The target is the insertion element IS150 protein InsJ-like helix-turn-helix domain-containing protein from Oscillatoriophycideae.

Target sequence: MQSLSFMPKHLTVKAHLTIEELERRYRQARDAIELTHYQTIWLLAQGRSTKDISAVVGYTPNSIRRLTREYNQHGPEVLRNRRRNQLGAPTLLTKWQQAQLAQALQGPAPDGGLWNSRRVAEWMSKLLNRPVGVQRGWEYLRLIQKRIEGAQPWSKTDV

Starting minibinder: MPESDLSEDEEEAFSIVAQLLRRLANGGNFVKRPPSRELERLLANPQAVRIAKRLARRLFRSAEGDPSLRRLLRQVILILSFYEDDD

A model of the two together, with the target as the first chain:
């Protein structure tokens, strides 16, 4: 009966980075999300359990498993804070192209209507000459609108 | 000593603002035209970008009687904001 009840939950960490490099990036991180990501993978690479790591870093075991899977599949760049670099959602557009979208958002959509996630995705599809999904359109719409708001010339950061 | 009243970063900052204003004033296909190699190089200098944004904000405040120029400078500030997101 049930030798199958002993299925080990090994989070195998690929050696994309050495333990020493993971420690170095952890100690040098200037962003709270990146700090937590590097600490998580660093402790996993040392053989710590998901439960122990969860108690240290405050991530759920499921979030740790997801982060580890992403790291193994895509390499160390997934550990960067996606909001602060161009990995993930913003990697489709260069900085110049994001500025181009920002300029476009201040006028009407190409069909004359209001901007929405679908219209941003269509705009990006034309720019990149390949299909862009509505989820990506939503992500860029929110990102760029926030940047427009923060870049006003009368912003209090300008004083 | 070389005299330039401006540092190299300041000279690059003036060049950034001037080139962006020229592109914006000429209108047209700004959305689809990439920056020139020179403008790309200038935009890769974070100190020049920081000075350029500060300059553009100062020019915006001084352009109170020129709404067309203010609209262009608002766009310059917006474009430059995408090049200062690594602090």
């Amino acid at each position: 009966m049930q030798s199958l009840s002993f299925m080990p939950k090994h989070l195998t960490v690929k050696a994309h980075l050495t333990i020493e490099e993971l420690e170095r990036r952890y100690r040098q991180a200037r962003d709270a999300i990146e700090l937590t990501h590097y600490q998580t993978i660093w402790l996993l690479a040392q053989g710590r359990s998901t439960k122990d790591i969860s108690a240290v870093v405050g991530y759920t075991p499921n979030s740790i498993r997801r982060l580890t899977r992403e790291y193994n599949q895509h390499g160390p760049e997934v550990l960067r804070n996606r909001r602060r670099n161009q990995l993930g959602a913003p990697t489709l557009l260069t900085k110049w192209q994001q500025a181009q979208l920002a300029q476009a958002l201040q006028g009407p959509a190409p069909d004359g209507g209001l901007w929405n996630s679908r219209r941003v995705a269509e705009w990006m599809s034309k720019l990149l000459n390949r299909p862009v999904g509505v989820q990506r359109g939503w992500e860029y719409l929110r990102l760029i609108q926030k940047r427009i708001e923060g870049a006003q010339p009368w912003s209090k950061t300008d004083v | 000593m070389p005299e330039s009243d401006l540092s190299e970063d300041e000279e690059e900052a003036f060049s950034i603002v001037a080139q962006l204003l020229r592109r914006l004033a000429n209108g047209g296909n700004f959305v689809k035209r990439p920056p020139s190699r020179e403008l790309e190089r200038l935009l890769a200098n974070p100190q020049a970008v920081r000075i350029a944004k500060r300059l553009a904000r100062r020019l915006f405040r001084s352009a109170e009687g020129d709404p067309s120029l203010r609209r262009l400078l608002r766009q310059v500030i917006l474009i430059l904001s995408f090049y200062e997101d690594d602090d």

All structures and binding effects described here are computed predictions, not measurements.

The first variant, L20->R/P35->L, changes a leucine in the binder's first helix and a loop proline, both resting against target W96. For this binder, the pair is predicted to hinder binding. L35 still meets W96, but R20 does not, and binder R23, L39 and L43 lose it too. The nonpolar enclosure around the tryptophan probably loosens, though neither swap can be blamed alone.

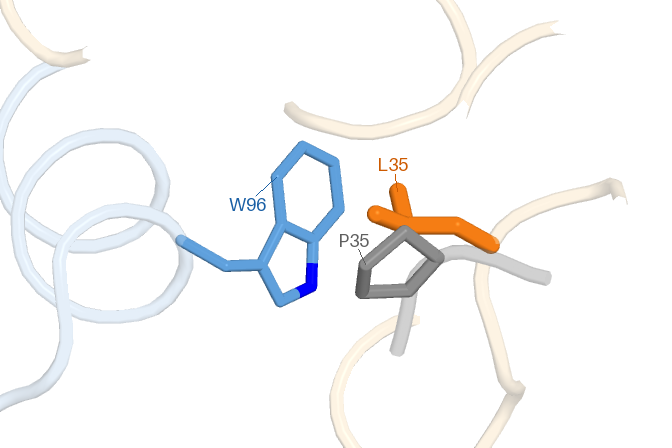
P35->L beside target W96, with the old side chain gray, the new one orange and the target blue. Here and below, any dashes link polar atoms that lie close in one sampled model; a bond that most other predictions lack is treated as absent in the text.

R23->Y/L43->E replaces other neighbors of target W96, in binder helices 1 and 2. With these swaps in place, the binder is expected to underperform the baseline, still the starting design. Neither new residue holds a steady contact, and binder P35 leaves W96 as P34 and I79 reach it. Glutamate may be a poor substitute for leucine beside an aromatic ring, but its effect is not isolated.

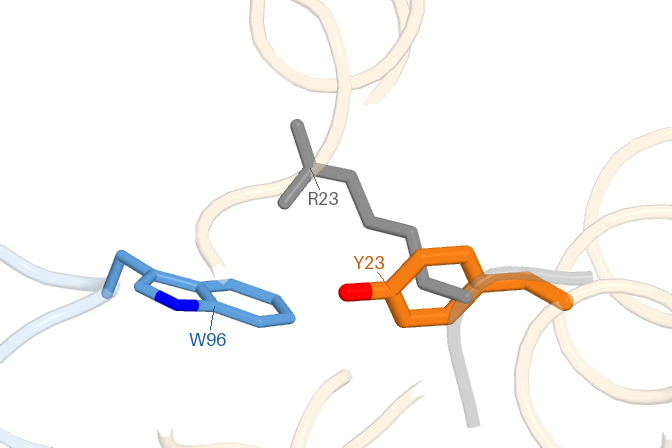
R23->Y beside target W96.

D87->N removes the side-chain charge from the binder's terminal residue, which forms a salt bridge with target R84. Predicted binding is steady, and the swap is not kept. N87 finds no lasting partner, suggesting that the bridge contributes little.

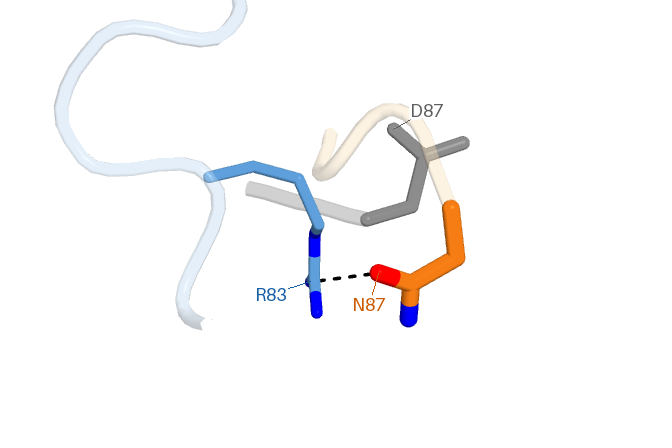
D87->N near target R83, with the old binder overlaid on the new pose.

In R33->S/Y83->E, the binder's loop arginine hydrogen-bonds to target W96 through its backbone, while the helix 4 tyrosine touches target K95 and bonds to the W96 backbone. Modelled affinity is unaltered, and the baseline stands. S33 retains its bond, which needs no particular side chain. E83 loses the tyrosine's bond but stays against K95, whose opposite charge may compensate.

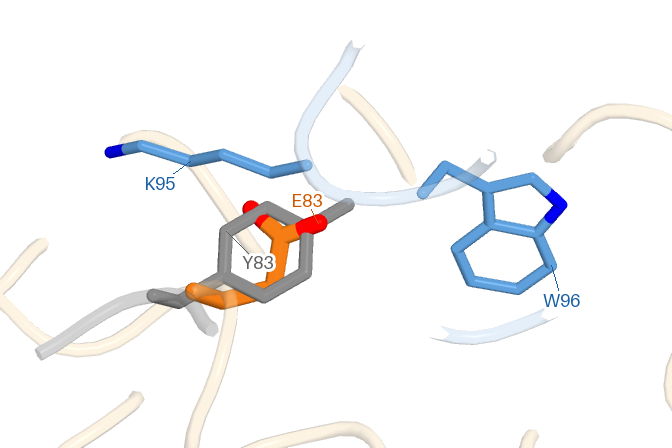
Y83->E with target K95 and W96.

L24->V/R57->D alters a helix 1 leucine that grazes target Q103 and a helix 3 arginine bonded to the backbone of target Q152. The pair is computed to be binding-neutral and is set aside. Both contacts lapse, perhaps offset by a new backbone hydrogen bond from binder G28 to Q103.

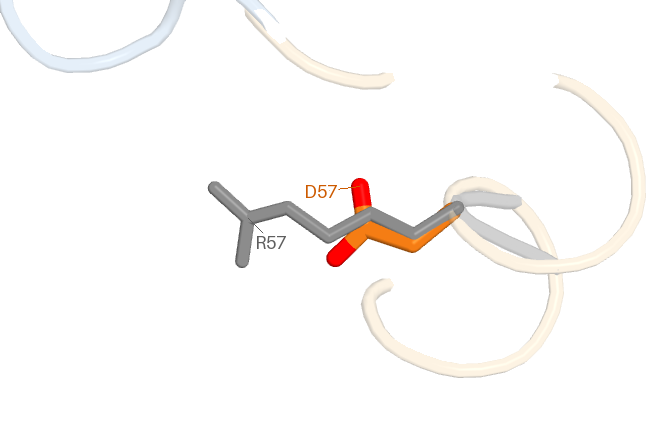
R57->D, with the old binder overlaid on the new pose.

I77->Y enlarges a helix 4 residue that leans on target P153. With it in place, the binder is predicted to outbind the baseline. Y77 spans target A151, Q152 and P153, and its broad ring probably covers this loop better than isoleucine can. The gain comes despite lost contacts, including the bond from binder R57 to Q152. This variant becomes the baseline.

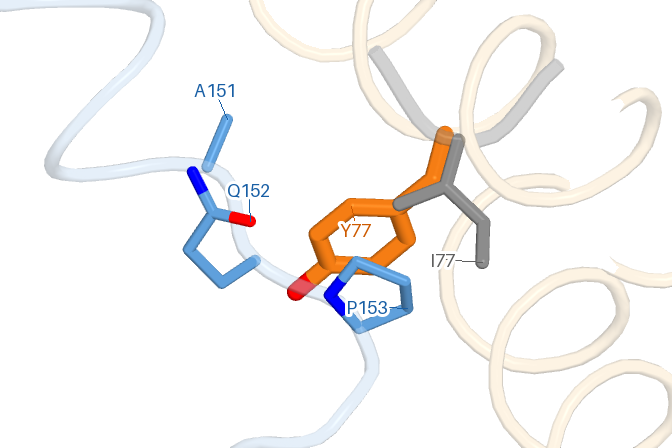
I77->Y with target A151, Q152 and P153.

F30->W enlarges a binder loop residue that now has no steady target contact. Computed binding is unchanged, so phenylalanine stays. W30 reaches target W96 and Q103, but these added contacts bring no evident benefit.

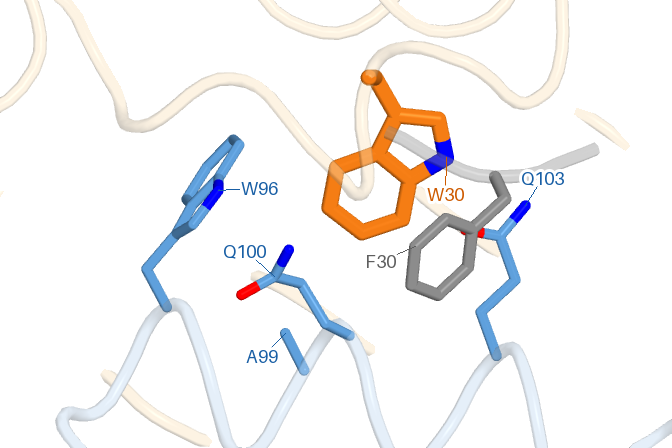
F30->W with target W96, A99, Q100 and Q103, the old binder overlaid on the new pose.

R23->Y/R33->G replaces a helix 1 arginine that only brushes target W96 and the loop arginine whose backbone bonds to it. Predicted affinity is improved, and both swaps join the baseline. Y23 lies against target W96 and Q100 and hydrogen-bonds to Q100. G33 preserves the backbone bond, while binder F30 gains one to W96 and binder V31 trades its bond to Q100 for contact with target W123 and L127.

Tyrosine offers a ring to the tryptophan and a hydroxyl to the glutamine, and glycine may let the loop settle differently. Neither earns sole credit. Y23 made no steady contact alongside L43->E, so its fit seems to depend on its surroundings.

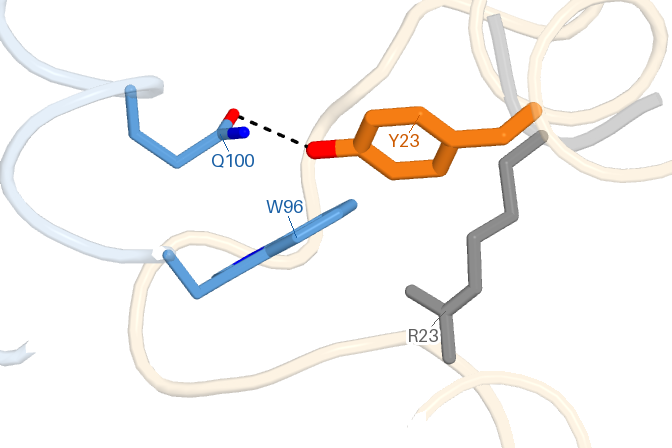
R23->Y with target W96 and Q100.

R61->W/R74->W changes a helix 3 arginine bonded to the backbone of target S155 and a helix 4 arginine lying against target P153 and W154. The pair is predicted to be binding-neutral and is not adopted. Both tryptophans touch W154 and hydrogen-bond to the target backbone, W61 at P153 and W74 at A151. They seem to exchange one adequate fit for another.

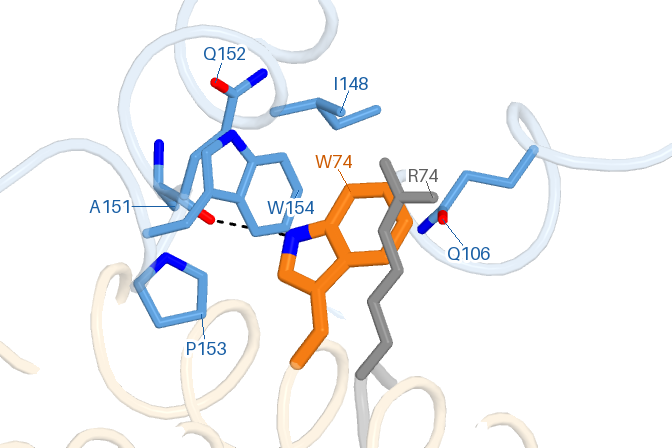
R74->W with target Q106, I148 and A151 through W154.

R37->P affects a helix 2 position with no steady target contact. With proline there, the modelled binder underperforms the baseline. P37 likewise has no partner, but binder Y23 lies less closely against target Q100, and the bonds from binder F30 to target W96 and binder Q75 to target Q103 disappear. Proline's constrained backbone may disturb the interface indirectly.

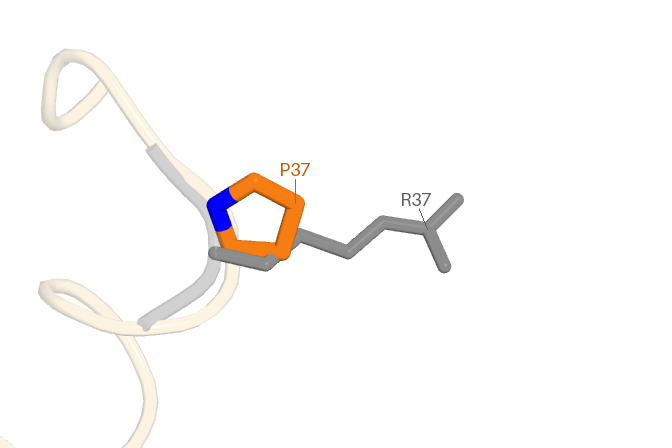
The R37->P swap in the binder.

L20->R, now made alone, puts a charge where helix 1 meets target W96. Predicted binding is far lower. R20 only skims the ring, and binder Y23 loses its hold on both W96 and Q100. Leucine probably provides a nonpolar surface for the tryptophan while supporting Y23, a reading consistent with the first variant's setback.

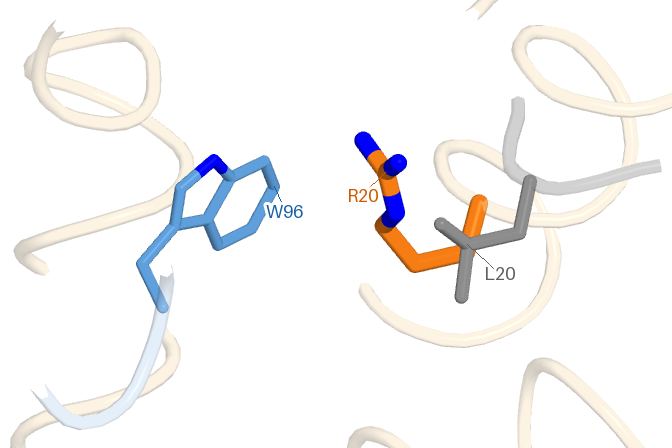
L20->R beside target W96.

F82->I/D87->N pairs the terminal swap, at a residue now without a steady partner, with a change in helix 4, where phenylalanine nestles among target Q98, A99, A102, I144 and R147. Expected affinity is compromised. I82 gains target K95 but loses A102 and I144, the pose shifts, and binder Y23 releases target Q100. Since D87->N alone was neutral earlier, the likelier cause is that isoleucine cannot fill the space between the target helices.

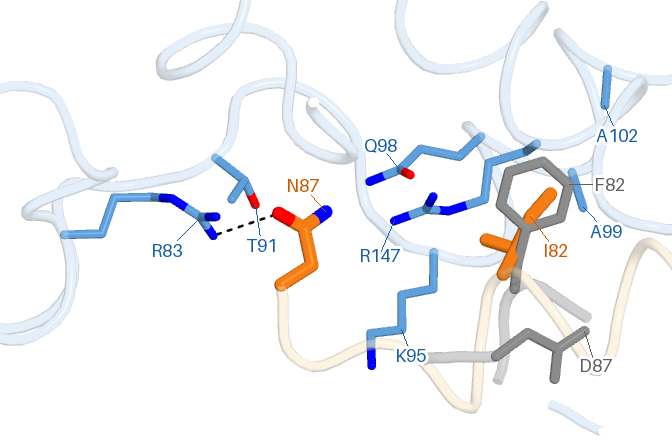
F82->I/D87->N with target R83, T91, K95, Q98, A99, A102 and R147.

P35->K/I79->Y replaces the loop proline against target W96 and a helix 4 isoleucine touching target W96 and A99. The pair is predicted to hinder binding severely. No reliable bound arrangement emerges, so contacts cannot explain the result. Added charge or bulk near W96 may be responsible.

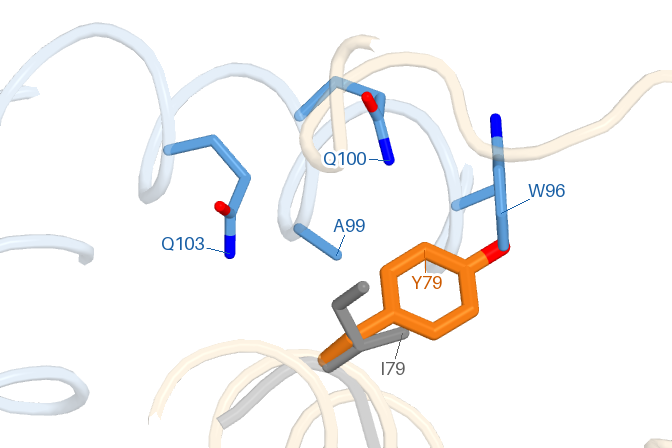
I79->Y with target W96, A99, Q100 and Q103, the variant overlaid on the earlier design's pose.

F60->Y adds a hydroxyl to a helix 3 ring that sits against target P153 and W154. The binder is expected to match the baseline, which is retained. Y60 keeps the same partners, suggesting that the shared ring does the work. Binder Q75 loses contact with target Q103 at no apparent cost.

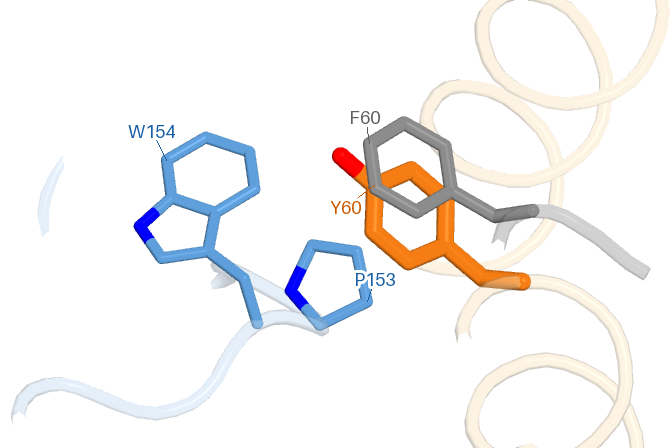
F60->Y with target P153 and W154.

D87->N returns alone, on a baseline whose terminal aspartate has no lasting target contact. Modelled binding is steady, and aspartate stays. N87 is equally unengaged, which supports attributing the F82->I/D87->N setback to position 82.

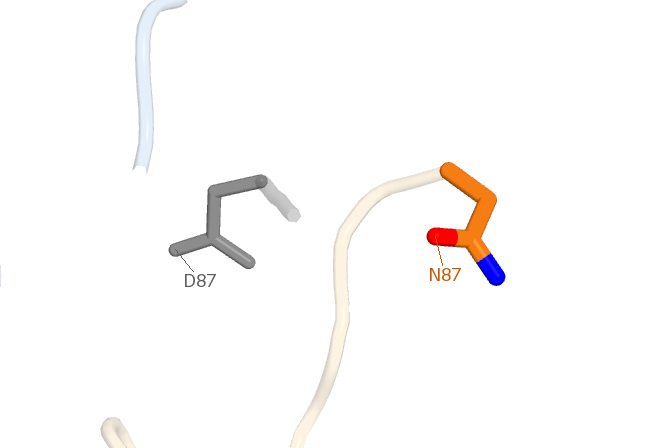
D87->N, with the old binder overlaid on the new pose.

F30->Q/I79->A changes the loop residue whose backbone bonds to target W96 and shortens the helix 4 side chain against target W96 and A99. Predicted affinity is compromised. Q30 loses the bond, A79 scarcely reaches A99, and binder V31 leaves target W123 and L127. A gap beside W96, a displaced loop, or both could account for the loss.

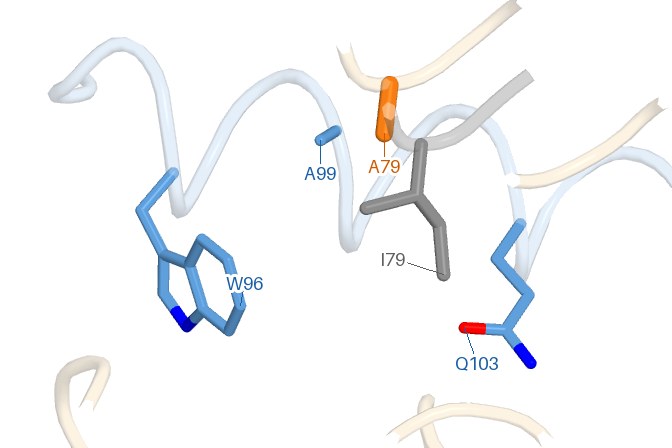
I79->A with target W96, A99 and Q103.

The best design overall carries R23->Y/R33->G/I77->Y. It is predicted to bind far better than the start, with a confidently modelled interface.

Final sequence: MPESDLSEDEEEAFSIVAQLLRYLANGGNFVKGPPSRELERLLANPQAVRIAKRLARRLFRSAEGDPSLRRLLRQVYLILSFYEDDD

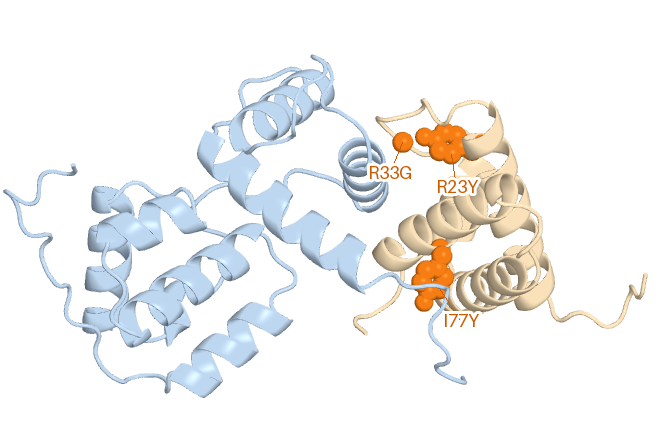
The final complex, with the target pale blue, the binder pale orange and the side chains that differ from the start as orange spheres.

The predictions favor a binder that surrounds target W96 with fitted nonpolar side chains, here L20, P34, P35, L43 and I79, and offers it backbone hydrogen bonds from the loop. Binder Y23, introduced together with G33, extends this site to target Q100. Helix 4 does best with aromatic residues at two positions: F82 between the target helices bearing A102 and I144, and Y77 across the target loop from A151 to P153.

The predictions disfavor arginine at binder position 20, proline at 37 and probably a smaller side chain at 82. Paired swaps also caution, less specifically, against charge at 35 or 43 and against enlarging or shrinking I79. Larger rings at 30, 61 and 74, a hydroxyl at 60 and the terminal salt bridge offer no clear predicted advantage.